Student: What is the target, and where does the antibody sit on it?

Tutor: It is large ribosomal subunit protein bL21 from Chitinophagaceae. The site spans strands and neighbouring loops. All structures and binding outcomes here are computed, not measured.

Student: The target sequence is: MFAVVTIAGQQFRVAKNDELYVHRLSGNEGDKVEFSDVLMTGTDSTIAVGSTVKAVIKAEIVSHEKGDKVLIFKKKRRKGYQKLNGHRQSLTKIKILDIA

The starting Fv, numbered sequentially along each chain, is: VH: QVQLVQSGAEVKKPGASVKVSCKASGYTFDDYDISWVRQAPGQGIEWMGWIRPLDGTTNYAQKVQGRVTMTTDRSTSTAYMDLRSLRSDDTAVYYCARHDLSGGYRFIDKPEEFVWGQGTTVTVSS VL: DVVMTQSPLSLPVTLGQPASISCRSSQSLVKSPGFSDFNWFQQRPGQSPRRLIYKVSNRDSGVPDRFSGSGSGTDFTLKISRVEAEDVGFYYCMQRFRNPHTFGGGTKVEIK

Computed backbone of the complex, before any changes:
Amino acid sequence: MFAVVTIAGQQFRVAKNDELYVHRLSGNEGDKVEFSDVLMTGTDSTIAVGSTVKAVIKAEIVSHEKGDKVLIFKKKRRKGYQKLNGHRQSLTKIKILDIA
Amino acid sequence: QVQLVQSGAEVKKPGASVKVSCKASGYTFDDYDISWVRQAPGQGIEWMGWIRPLDGTTNYAQKVQGRVTMTTDRSTSTAYMDLRSLRSDDTAVYYCARHDLSGGYRFIDKPEEFVWGQGTTVTVSS
Amino acid sequence: DVVMTQSPLSLPVTLGQPASISCRSSQSLVKSPGFSDFNWFQQRPGQSPRRLIYKVSNRDSGVPDRFSGSGSGTDFTLKISRVEAEDVGFYYCMQRFRNPHTFGGGTKVEIK
């Protein structure tokens, strides 16, 4: 039993009890959230897609973290590429509680 | 306590620009979107756009597209709305409002928060 | 854009009596029950707007229980079970499900 869901602009394949990192969400650790932008659901024998999907994903916010440092080039490019800016993405770890 | 404090009233001539500030306090600035709306005298509320401080993403109403720029300063927790090429029909009270990030989710066990600034009167007259 | 149409535009009410305001969206706002990002705001004379109802039917913090919201799909209603003098002002519906976020045109509630 799985779903494909859009969370913070990215798509994820999820199942109950999965833990995953998504782009930063509002809220505090322990808060429970629902995601409604579900593109697909499936079981061993059935798949639902498109506008017929009624499922929502319930999840818990586990933590807010920074990801690995990412090097970012400025669009104009600085003089001879002498320096790179570092950037770390803001992430939220969630645990999937239910797909219904 | 969550607060949004806006800059003071402005009087401008047609063709000028105005930049309204909205200083946020009492919460983590990156966790919420900031919207800008306006209300002309005796009129309803008109949505101008929103900005996501987390990544700088903006969405502007088509009616003001090309004349508005929304920005943030994350180090001072301040949002800005810059409206250019002012016309007399831009006379209004401008509000910032903080709300949960857009993205198709909601909290199950707690109310969502939506907080308004006090408003900034902008008068555009010849 | 999602067009939000409120009725009535002006609503004279008698103190202590019920009042009802309708809002209709040009597009369906509900994927599942109770998940529509549909809101009601109150603006008292001379004040900033404040949220009364979020997600169709949930009262915001500090909102009296005489206010209730209902609806689904394209049709939404704000009810005041017993109007009090402090309820005078403008009421706006707003959707945040589709960009751009849009407001209804407003309903003026006044004591007759």

VH F107, in CDR-H3, rests against target S26, G27, D31 and V33. Does VH F107->H give a stronger predicted partner?

Tutor: No, a weaker one, with no reliable pose. The smaller, more polar histidine probably covers this patch less well.

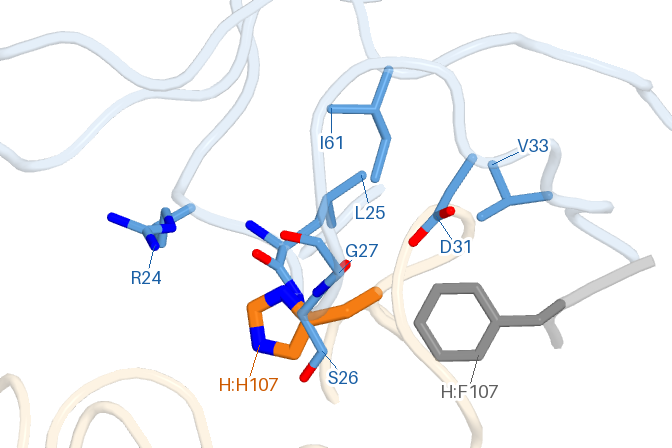
VH F107->H overlaid on the working pose near target S26, G27, D31 and V33, with the old side chain gray, the new orange and the target blue. In every panel, a dashed line is a polar contact in that particular model; the text goes by what most predictions agree on, which may be fewer bonds.

Student: VH R106 makes a backbone hydrogen bond and a salt bridge with target E34. Is the predicted interaction reinforced by VH R106->F?

Tutor: No, badly undermined, and the placement becomes uncertain. Phenylalanine probably offers little to an acidic neighbour.

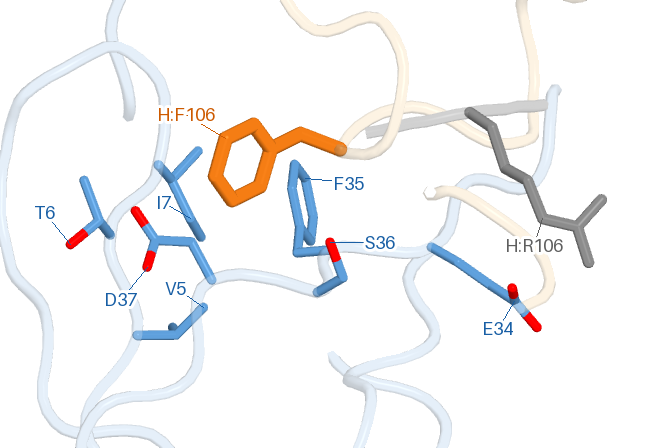
VH R106->F overlaid on the working pose near target E34 and D37.

Student: How does predicted binding shift with VH R106->N, at that same contact?

Tutor: Sharply downward, again without a dependable pose. Polarity alone apparently cannot replace arginine's reach and charge.

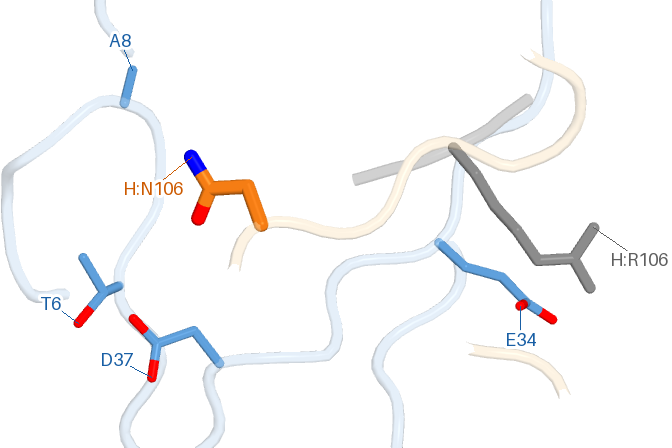
VH R106->N overlaid on the working pose near target E34 and D37.

Student: VH Y105 lies against target L25, V33 and F35 and hydrogen-bonds to S26. Is modelled binding enhanced by VH Y105->R?

Tutor: No, greatly diminished, with no convincing pose. A charge likely suits this hydrophobic patch poorly.

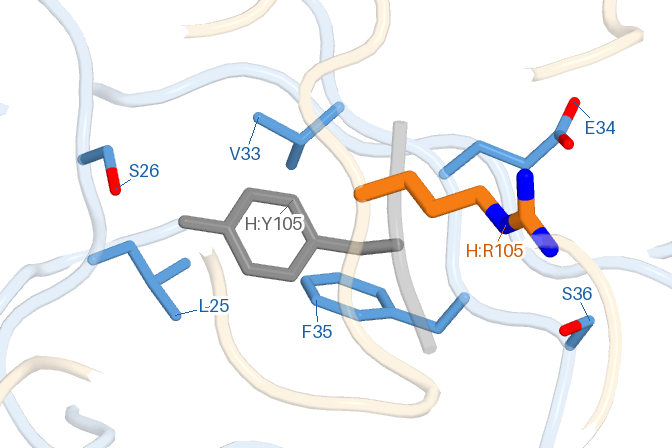
VH Y105->R beside target L25, V33 and F35.

Student: VH D100 grazes target S26, and VH G104 skims E34 through D37. VH I108 pairs backbones with target K32 and contacts K32, V33, E34 and K58. Does VH D100->Y + G104->L + I108->Y make a stronger predicted partner?

Tutor: No, a far weaker one, with no settled pose. Three larger side chains may crowd the loop, but none can be singled out.

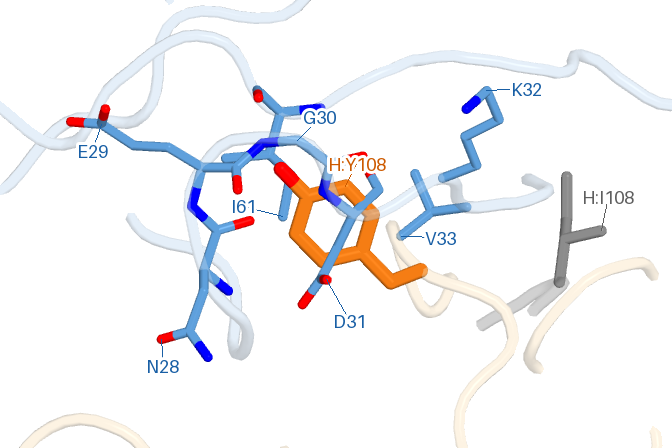
VH I108->Y overlaid on the working pose near target D31, K32 and V33.

Student: VH D31 forms a salt bridge with target R24 and a backbone hydrogen bond to S26. VH K110 pairs with the target's own D31. Is the interaction likely reinforced by VH D31->E + I108->L + K110->P?

Tutor: No, it is predicted to suffer badly, and no clear pose emerges. Proline removes a charge and constrains the backbone, which may contribute.

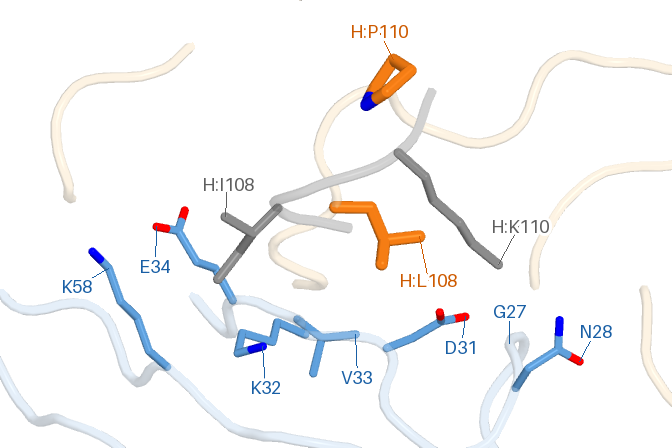
VH I108->L + K110->P overlaid on the working pose near target D31, K32 and V33.

Student: Taking positions whose contacts we know, how does predicted binding shift with VH Y105->M + I108->L + K110->R?

Tutor: Sharply upward, so this becomes the working design. VH M105 keeps the hydrophobic contacts without tyrosine's hydrogen bonds, L108 keeps isoleucine's contacts, and R110 bridges to target D31. The pose moves, and VH D31 trades its bridge to target R24 for a hydrogen bond to the G27 backbone. Flexible methionine may fit better, but the credit belongs to the set.

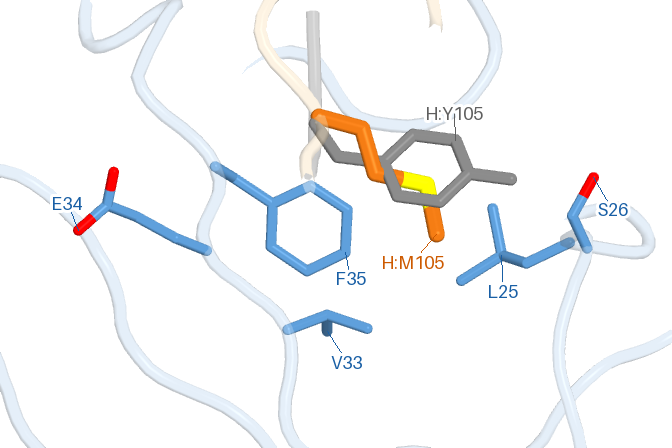
VH Y105->M beside target L25, V33 and F35.

Student: Now VH D31 bonds to target S26 and G27, VH R106 still holds E34, and VL P33 touches V53. Is modelled binding enhanced by VH D31->Y + VH R106->N + VL P33->M?

Tutor: No, greatly diminished, with no trustworthy pose. VH R106->N already fares badly alone, so it may be enough to explain this.

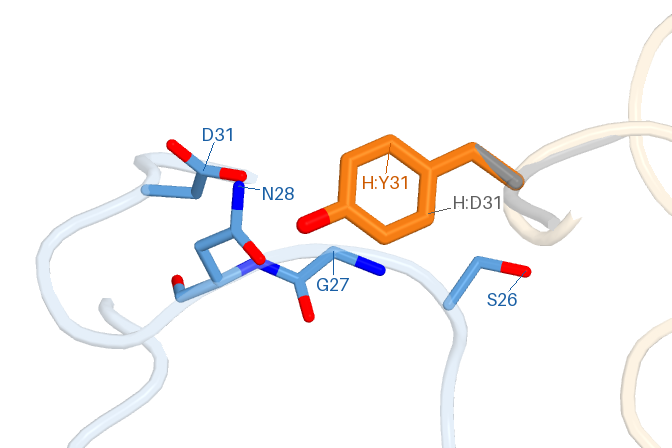
VH D31->Y overlaid on the working pose near target S26, G27 and N28.

Student: VH G104 now hydrogen-bonds through its backbone to target S36. Does VH G104->Q give a stronger predicted partner?

Tutor: No, a much weaker one. Glutamine still bonds to target S36 and adds contact with D37, while VH D31 loses its packing against S26. The contacts hardly explain the drop; perhaps the loop needs glycine's backbone freedom.

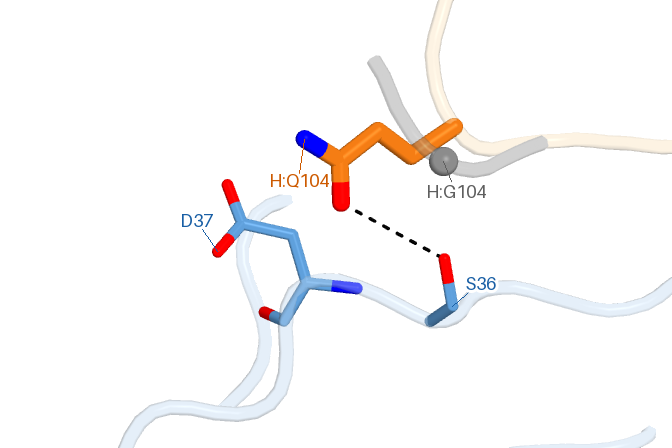
VH G104->Q beside target S36 and D37.

Student: VH L101 brushes target S26, and VL S32 has no consistent contact. Is the predicted interaction reinforced by VH L101->S + VH G104->N + VL S32->R?

Tutor: No, strongly undermined. VH N104 keeps the bonds to target S36, and VL R32 reaches K54 and V56. VH D31 regains target R24 but loses its G27 bond. Losing glycine is again a suspect, though not isolated.

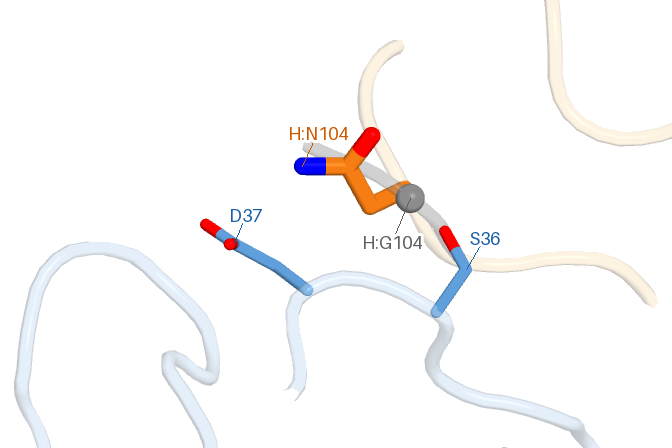
VH G104->N beside target S36 and D37.

Student: VL K31 forms a salt bridge with target D37. With VH G104 and F107 placed as before, how does predicted binding shift with VH G104->V + VH F107->Y + VL K31->S?

Tutor: Steeply downward. The pose moves and VH Y107 hydrogen-bonds to target S26 and G27, but VH V104 loses the S36 bonds and the D37 bridge disappears. Those losses plausibly outweigh the gains.

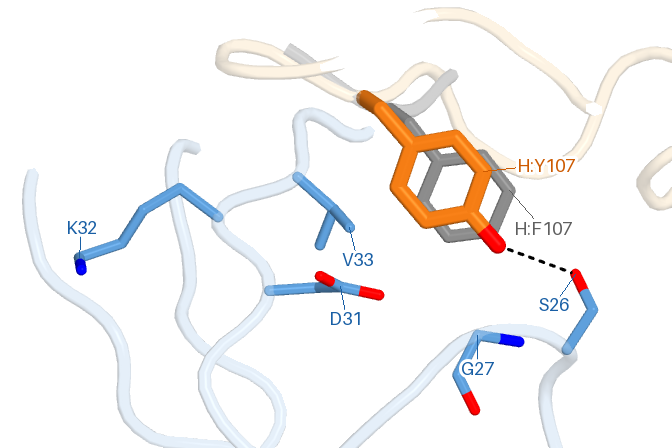
VH F107->Y beside target S26, G27, D31 and V33.

Student: VH D109 sits close to target D31, another acid. Is modelled binding enhanced by VH D109->S?

Tutor: Yes, enhanced, and the working design takes this substitution. Serine hydrogen-bonds to target D31 and the K32 backbone, while VL K55 gains a salt bridge with E34. Replacing repulsion with hydrogen bonds is the likely reason.

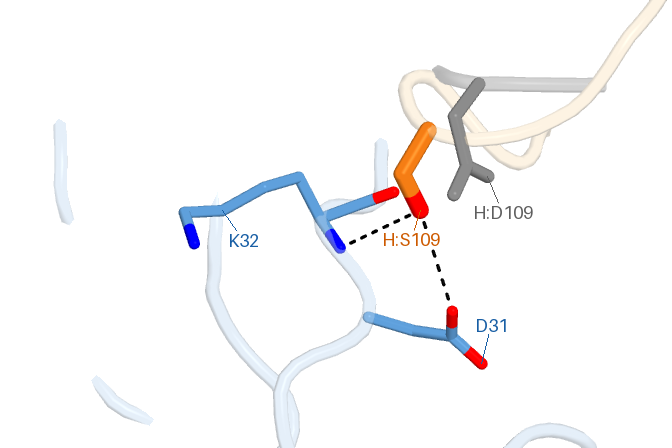
VH D109->S beside target D31 and K32.

Student: VH R110 bridges to target D31. Does VH R110->K give a stronger predicted partner?

Tutor: No, a far weaker one. Lysine keeps the bridge, but VH D30, S102 and M105 lose contacts with target S26. Charge alone seems insufficient; arginine's broad tip may position the loop better.

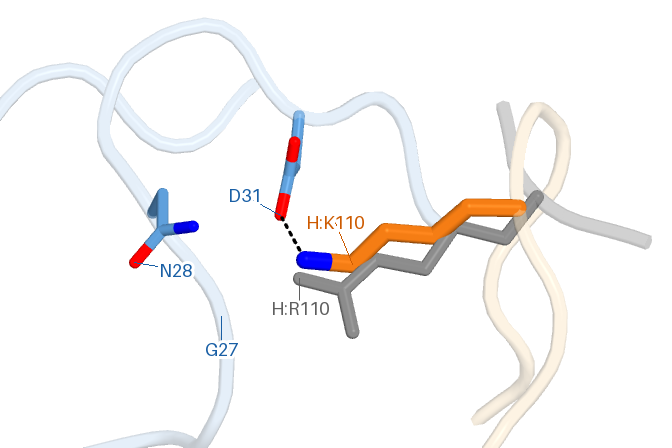
VH R110->K beside target G27, N28 and D31.

Student: VH D30 and S102 hydrogen-bond to target S26, and VH R106 now holds E34 only by its backbone. Is the predicted interaction reinforced by VH D30->F + S102->T + R106->Y?

Tutor: No, severely undermined, leaving the pose unresolved. That fits the other replacements of VH R106, though disturbing the bonds to target S26 could also matter.

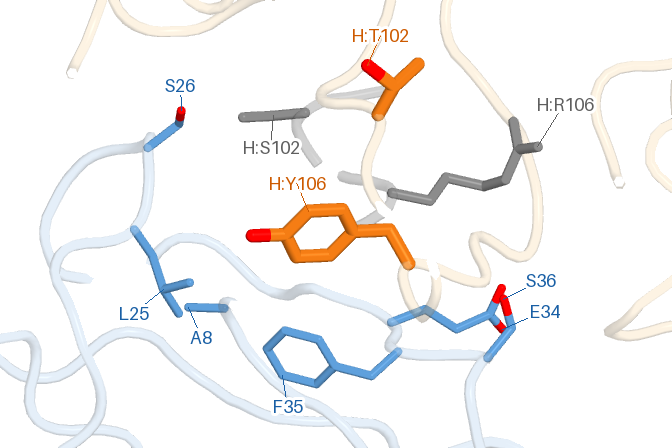
VH R106->Y + S102->T overlaid on the working pose near target S26, E34 and F35.

Student: VL K55 pairs with target E34, VH R110 with D31, and VH S102 with S26. How does predicted binding shift with VH S102->T + VH R110->H + VL K55->N?

Tutor: Far downward. VH T102 and VL N55 make no lasting contact, and VH H110 only grazes target D31. VH R106 regains its bridge to target E34, apparently too little compensation.

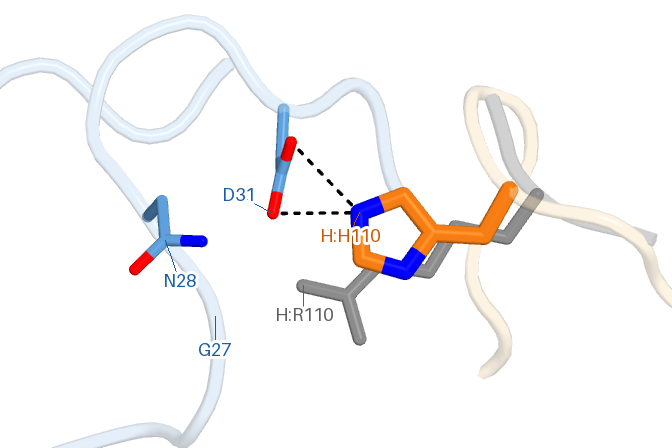
VH R110->H beside target G27, N28 and D31.

Student: Which design is best overall?

Tutor: The one carrying VH Y105->M + I108->L + D109->S + K110->R, predicted to bind far better than the start, with a confidently modelled interface: VH: QVQLVQSGAEVKKPGASVKVSCKASGYTFDDYDISWVRQAPGQGIEWMGWIRPLDGTTNYAQKVQGRVTMTTDRSTSTAYMDLRSLRSDDTAVYYCARHDLSGGMRFLSRPEEFVWGQGTTVTVSS VL: DVVMTQSPLSLPVTLGQPASISCRSSQSLVKSPGFSDFNWFQQRPGQSPRRLIYKVSNRDSGVPDRFSGSGSGTDFTLKISRVEAEDVGFYYCMQRFRNPHTFGGGTKVEIK

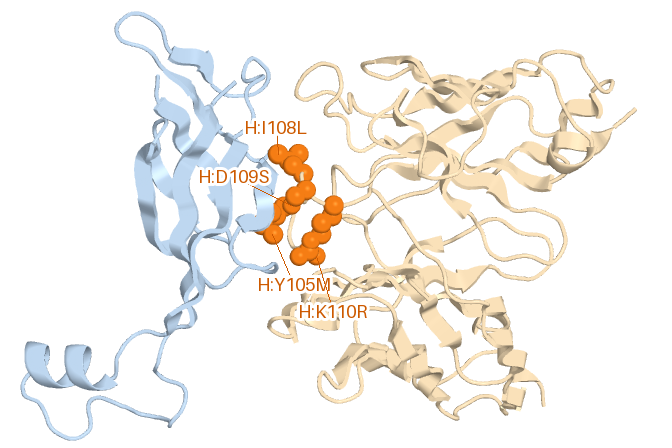
The final complex, with the target pale blue, the binder pale orange and the substituted side chains as orange spheres.

Student: What does this target want from a binder?

Tutor: The predictions favor a CDR-H3 that pairs backbones with target K32 and E34. They favor hydrophobic side chains there: methionine at VH 105 against target L25, V33 and F35, phenylalanine at VH 107 and leucine at VH 108. Target D31 suits serine at VH 109 and arginine at VH 110.

They also favor keeping VH G104 and R106 and, less certainly, the hydrogen bonds to target S26 and the bridges from VL K31 and K55 to target D37 and E34. They disfavor an acid beside target D31, a charge on the hydrophobic patch and a side chain at VH 104, even one that adds contacts.